# Reshaping a minibinder for endoribonuclease L-PSP

The target is bacterial endoribonuclease L-PSP, or one domain of it. Its binding site comprises a strand edge, a neighbouring helix and nearby loops. All structures and binding outcomes here come from computation, not measurement.

Target sequence: MIRGDIQKQTKKVLENLIALLNLYSITLKNVVKTTVFLKDMNDFPEFNKIYSEYFKEEFPARSCVEVAQLPKDVAVEIEAIAYFPD

Starting binder sequence: MKEITEEILEEVKEIAEEYVENEDEASGETIVEIEIDGDTVPAIIWADGDTFTIGVPFPKYGLLVIFVWVKS

Folding the sequences together gives this model.
């Protein structure tokens, strides 16, 4: 169980993102934009420590937004847009 | 590049959440056909404990939109 551990939660989210990209034979390099939602922006430093290990310099444009309330008690959400190579 | 609206994103999330709630022990991947912007696309939905993943391909735009979230 990874509730209440933002670093483990972030790692799990990013590994699942990678796993889905791999189903389409692409990688994090194909990601052109991410949007991150955090329930608590005080978690941003711990979140960002893990996130930066996966998205090293000059990767996608990033937005990080705090939402006053995420539906269904969401702690961390990442939305990603990736493109297919032809 | 065509914009994906927030209404479309919310519709995709609602469909995935309803599917997961109806599958008490859902694990691995499931393919659900959803209607987006007049097209039917095969969304991949994956529930793994408290982590949910949805991939929505838009081949006509060469894009893949992915949502991953963890319940608190």
């Amino acid at each position: 169980m990874i509730r209440g551990d933002i670093q483990k939660q972030t790692k799990k989210v990013l590994e699942n993102l990678i796993a889905l990209l791999n189903l389409y034979s692409i990688t994090l390099k194909n990601v052109v934009k991410t949007t991150v939602f955090l329930k608590d922006m005080n978690d941003f430093p711990e979140f960002n420590k893990i996130y930066s290990e996966y998205f090293k310099e000059e990767f996608p444009a990033r937005s990080c937004v705090e939402v006053a309330q995420l539906p269904k008690d969401v702690a961390v959400e990442i939305e990603a847009i990736a493109y297919f190579p032809d | 590049m065509k914009e994906i609206t927030e209404e479309i994103l919310e519709e995709v999330k609602e469909i995935a959440e309803e599917y997961v709630e109806n599958e008490d022990e859902a694990s691995g991947e499931t393919i659900v056909e959803i209607e987006i912007d007049g097209d039917t696309v095969p969304a991949i939905i994956w529930a793994d404990g408290d982590t949910f993943t949805i991939g929505v391909p838009f081949p006509k735009y060469g894009l893949l939109v992915i949502f991953v979230w963890v319940k608190s």

The 72-residue binder begins with its fourth strand paired along target A75 to A82. Swaps always refer to binder positions, and each mutant is built from and compared with the best design so far.

## Mutant 1: L to Q at position 9, P to A at position 57

What follows from a polar side chain in the first helix and one less proline in the third strand?

Result: Predicted binding is about the same, so neither swap is kept. Unlike leucine, Q9 hydrogen bonds to target E79 and touches I81, while A57 still meets target Y24. Binder T53 loses target L20, which may offset the gains.

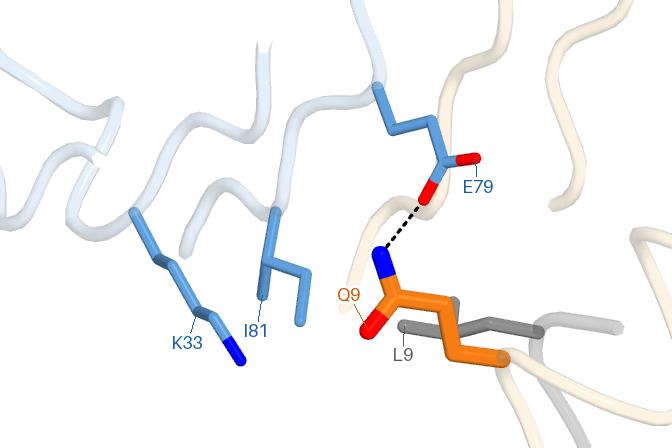
L to Q at position 9, with the old side chain gray, the new one orange, and target K33, E79 and I81 blue. The close-ups each come from a single predicted structure, whose polar contacts are dashed; the description keeps to bonds found in a majority of the models.

## Mutant 2: I to V at position 44, L to Y at position 63

How does the binder fare with less bulk in its second strand and more in its fourth?

Result: Expected affinity hardly moves, and the starting design stays. V44 retains target L20 but loses Y24, and Y63 retains target I81 but loses Y83. Those lost contacts appear dispensable here.

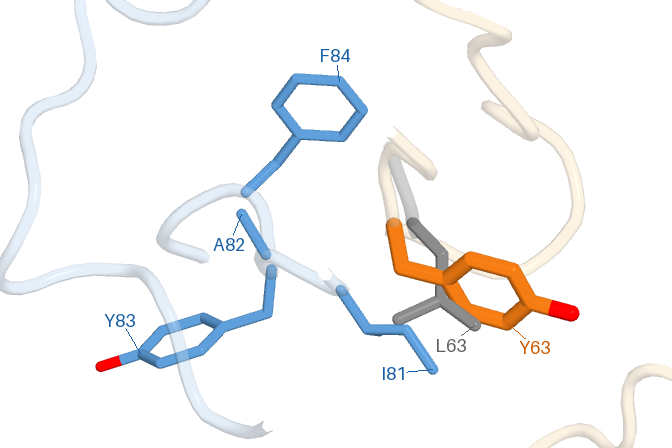
L to Y at position 63, near target I81 and Y83.

## Mutant 3: D to E at position 50, L to E at position 64, I to Q at position 66

What happens when a loop acid lengthens and two fourth-strand residues turn polar?

Result: The mutant is predicted to bind more weakly and is dropped. Originally, L64 lies against target Y24 and F84, and I66 against target L17, L20 and L21. The binder now adopts a different pose, with E64 near the like-charged target E79. Polar replacements probably suit that hydrophobic patch poorly, though no swap is isolated. E50 makes no lasting contact.

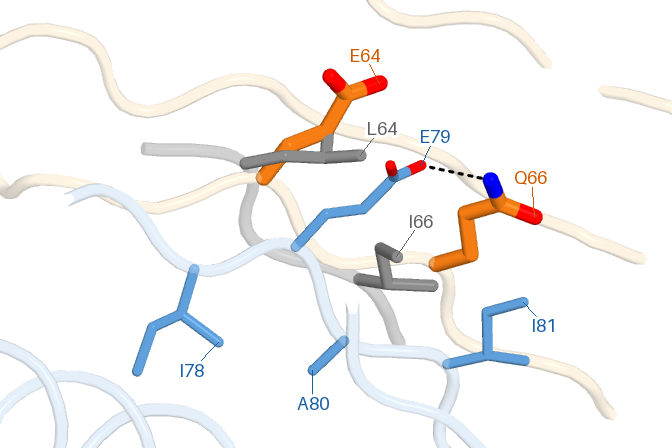
L to E at position 64 and I to Q at position 66, beside target I78 through I81.

## Mutant 4: L to E at position 64, I to F at position 66, K to Y at position 71

What do an acid and two aromatic rings do to the fourth strand?

Result: They are predicted to destabilize the complex greatly and are discarded. No reliable pose emerges, so the new contacts cannot be read. A charge replacing the hydrophobic L64, shared with the previous mutant, is a plausible cause, and F66 might also crowd the target helix.

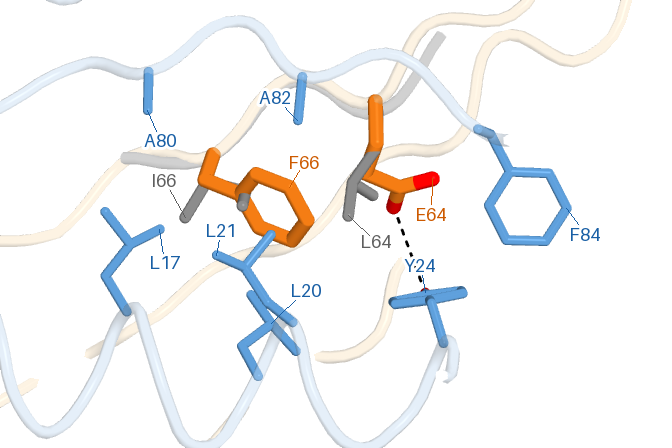
I to F at position 66 and L to E at position 64, with target L17, L20, Y24 and F84.

## Mutant 5: V to A at position 12, K to Y at position 71

How does the same tyrosine fare alongside a smaller residue in the first helix?

Result: This pair is predicted to boost binding, and both swaps carry forward. K71 only grazes the target, whereas Y71 rests against target V74, probably covering it better with its ring. Position 12 has no steady contact before or after, although an indirect contribution remains possible.

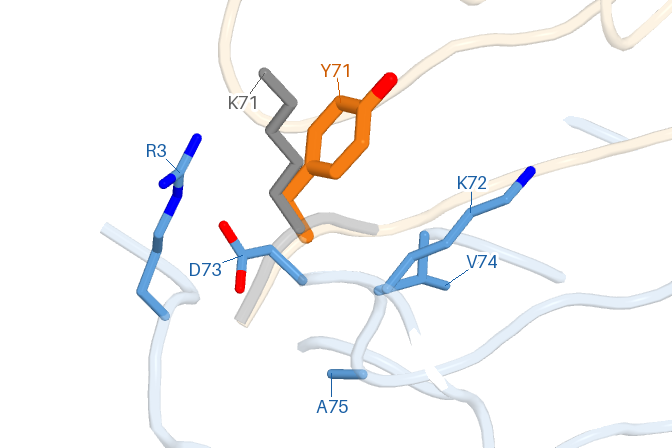
K to Y at position 71, near target K72, D73 and V74.

## Mutant 6: W to N at position 69, V to P at position 70

What comes of placing asparagine and proline late in the fourth strand?

Result: Affinity is expected to fall sharply, so neither is kept. V70 forms backbone hydrogen bonds with target A75 and V76. Proline lacks an amide hydrogen and loses that pairing, a likely cause. N69 still hydrogen bonds to target E77 but gives up tryptophan's contact with target V74.

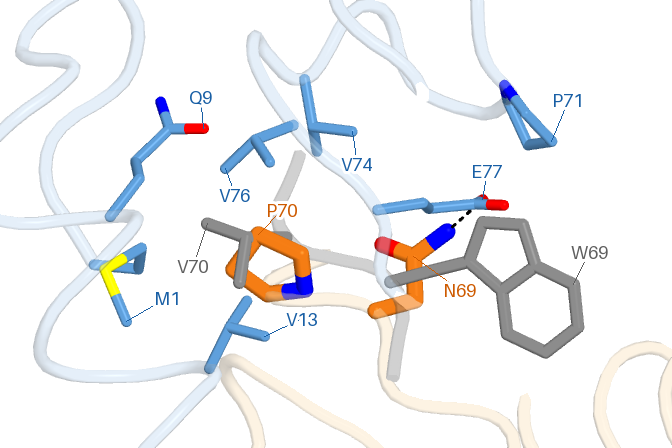
V to P at position 70 and W to N at position 69, with target V13, V74, V76 and E77.

## Mutant 7: D to E at position 48, T to I at position 51

What is the effect of a longer loop acid and a nonpolar residue early in the third strand?

Result: This mutant comes out behind in the prediction and is set aside. E48 preserves the salt bridge to target K12. I51 also touches that lysine, but lacks threonine's hydroxyl and loses the hydrogen bond to target N16, which may explain the decline.

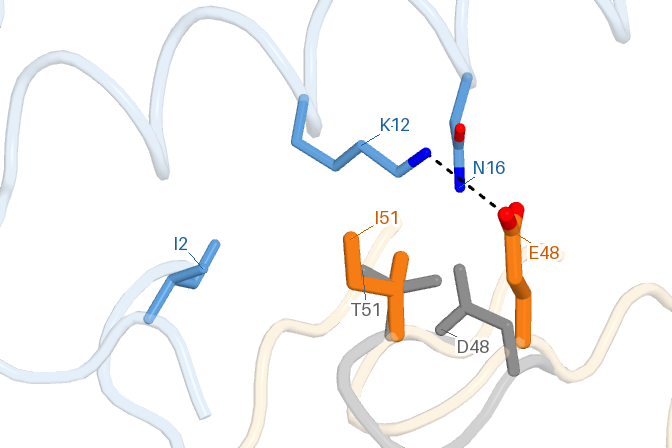
T to I at position 51 and D to E at position 48, with target K12 and N16.

## Mutant 8: M to R at position 1, L to A at position 63, V to P at position 70

How does an N-terminal arginine combine with alanine and proline in the fourth strand?

Result: The combination is predicted to diminish binding and is not adopted. R1 gains a salt bridge to target D86, and A63 keeps target Y83 while losing I81. P70 again forfeits backbone pairing with target A75 and V76.

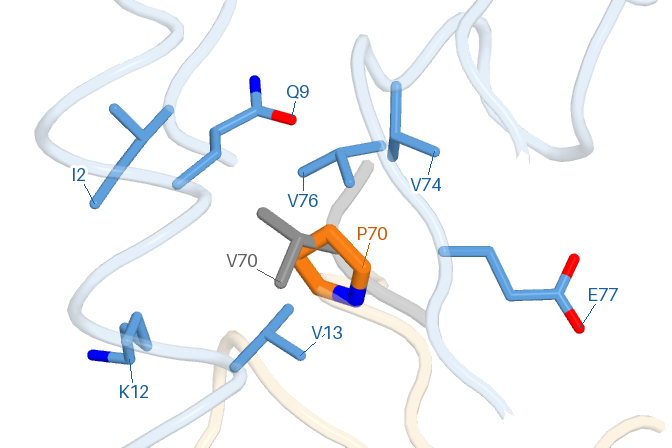
V to P at position 70, near target V13, V74 and V76.

## Mutant 9: M to R at position 1, L to A at position 63

What do these two swaps do when binder V70 stays in place?

Result: They are expected to enhance affinity, and both join the best design so far. Where methionine has no steady contact, R1 touches target Y83, hydrogen bonds to the backbone of target F84 and pairs with the acidic target D86. A63 still meets target Y83. Their contributions cannot be separated, but the comparison pins the previous setback on proline.

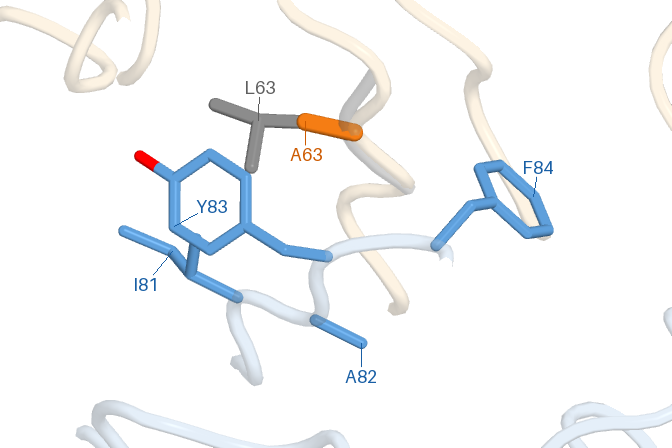
L to A at position 63, beside target I81 and Y83.

## Mutant 10: G to P at position 55, I to V at position 66, V to L at position 68

What if the third strand gains a proline while two fourth-strand side chains change size?

Result: Weaker binding is predicted, so the swaps are dropped. V66 loses side-chain contact with target L21 and A80, and L68 trades target V13 and N16 for I78. P55 gains firmer contact with target L20 and Y24, but may strain the binder's own sheet.

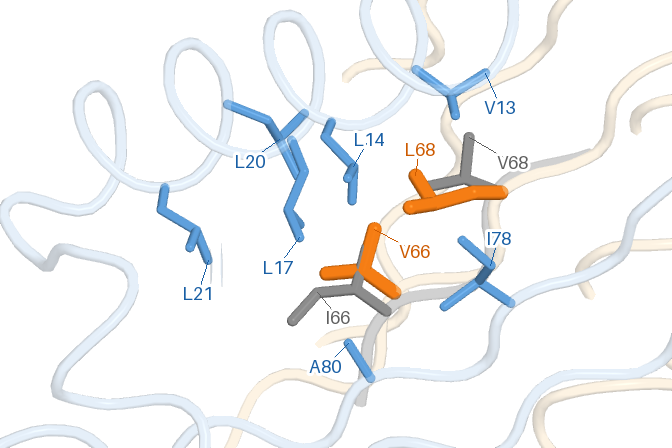
I to V at position 66 and V to L at position 68, with target V13, L17, L21 and I78.

## Mutant 11: E to H at position 29, P to G at position 57

Do a loop histidine and a third-strand glycine matter?

Result: The prediction is essentially level, and neither is retained. E29 only brushes target L23, as P57 does target Y24, and their replacements make no steady contact. There is apparently little to lose at either position.

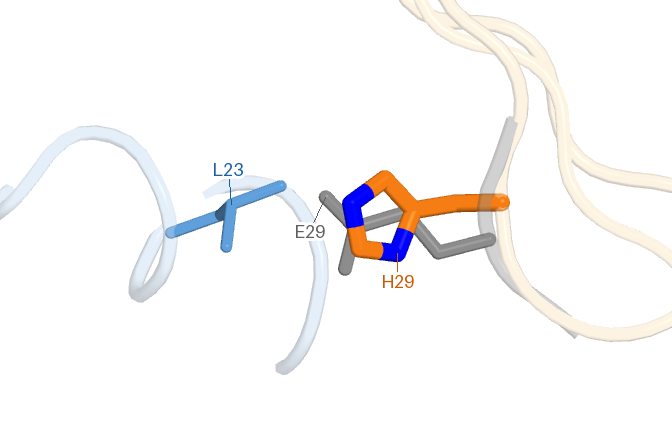
E to H at position 29, near target L23.

## Mutant 12: I to M at position 44, F to K at position 67, V to W at position 70

How does a second-strand methionine fare with added charge and bulk in the fourth strand?

Result: The mutant comes out far behind in the prediction and is discarded. M44 keeps the same neighbours. K67 forms salt bridges with target E77 and E79, while binder K13 loses its own to target E77. W70 touches more of the target yet loses backbone pairing with target A75 and V76, suggesting that its ring displaces the strand.

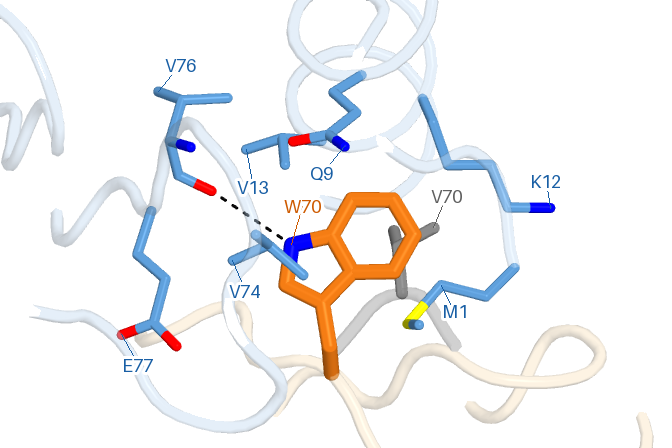
V to W at position 70, among target Q9, K12, V13 and V76.

## Mutant 13: F to I at position 67, V to M at position 70, Y to W at position 71

What follows from a different set of hydrophobic side chains along the fourth strand?

Result: Little change in affinity is expected, and the best design so far stands. The flexible M70 reaches target I2 and K12 with its backbone pairing intact. Position 67 shifts from target E79 to E77, and W71 still covers target V74.

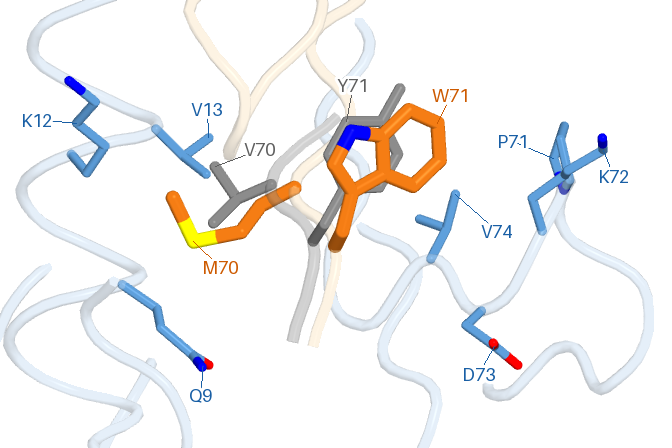
V to M at position 70 and Y to W at position 71, with target K12, V13, K72 and V74.

## Mutant 14: T to S at position 53, V to L at position 70

What happens when a third-strand residue shrinks and a fourth-strand residue grows?

Result: Predicted binding holds about steady, and neither swap carries forward. S53 largely lets go of target L20, while L70 adds target K12 and preserves the backbone bonds. Position 70 seems to tolerate extra size provided the strands stay paired.

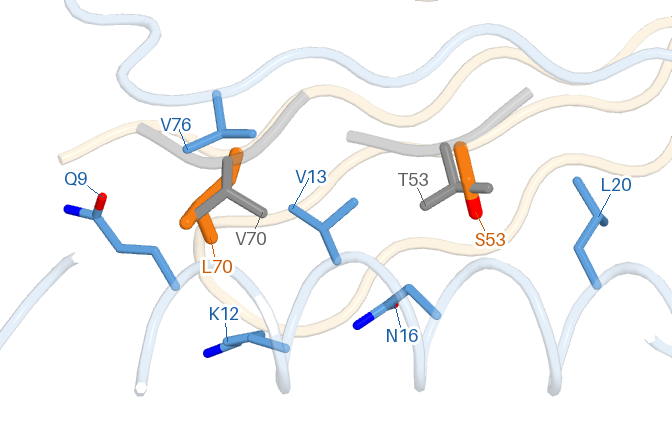
V to L at position 70 and T to S at position 53, with target K12, V13, N16 and L20.

## Mutant 15: K to R at position 13, A to V at position 26, I to T at position 66

How do a helix arginine, a loop valine and a fourth-strand threonine act together?

Result: They are predicted to stabilize the complex, and all are kept. T66 loses target L21 but still meets L17 and L20, and its hydroxyl adds a hydrogen bond to the backbone of target A80. That bond may make a small polar residue acceptable here. R13 maintains the salt bridges to target E77 and E79, and V26 has no steady contact. No single swap can take the credit.

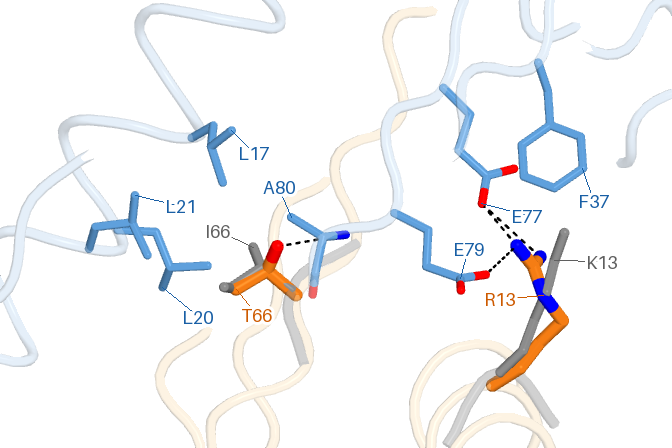
I to T at position 66 and K to R at position 13, with target L17, L20, E77, E79 and A80.

## Mutant 16: W to T at position 46, V to P at position 70

What does a smaller second-strand residue do alongside the fourth-strand proline?

Result: The pair is expected to reduce affinity greatly and is rejected. W46 spreads over target N16, A19, L20 and L23, whereas T46 scarcely reaches the last of these. P70 again breaks the pairing with target A75 and V76. Both losses probably contribute.

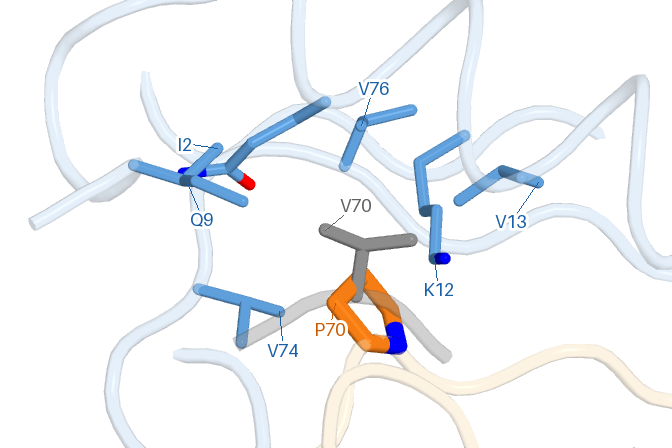
V to P at position 70, with target V13, V74 and V76.

## The best design overall

Mutant 15 is the overall best and is predicted to bind far more tightly than the start. It carries R1, A12, R13, V26, A63, T66 and Y71.

Final binder sequence: RKEITEEILEEAREIAEEYVENEDEVSGETIVEIEIDGDTVPAIIWADGDTFTIGVPFPKYGALVTFVWVYS

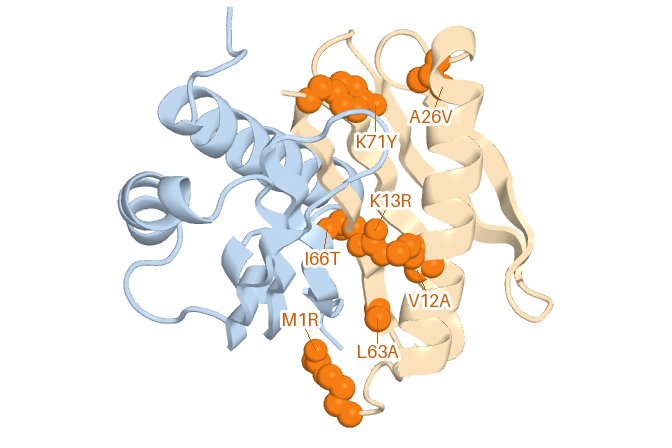
The final complex, with the target pale blue, the binder pale orange and side chains that differ from the start as orange spheres.

## What this target wants from a binder

The predictions favor an unbroken partner for the target's edge strand, with backbone hydrogen bonds from binder positions 64, 66, 68 and 70. Their side chains face the target helix, where the preferred set is leucine at 64, threonine or isoleucine at 66, and valine at 68 and 70. Leucine and methionine also appear acceptable at 70.

Around that strand, the favored designs lay binder W46 over the target helix and an aromatic residue at 71 against target V74. They offer a hydroxyl at 51 to target N16, an acid at 48 to target K12, and a positive charge at 13 to target E77 and E79. Arginine at 1 together with alanine at 63 suits the region around target Y83.

The predictions argue most clearly against proline at 70. Tryptophan at 70, glutamate at 64, proline at 55, isoleucine at 51 and threonine at 46 also look unfavorable, though each appears only in combination. Added side-chain contacts do not seem to repay the loss of backbone pairing.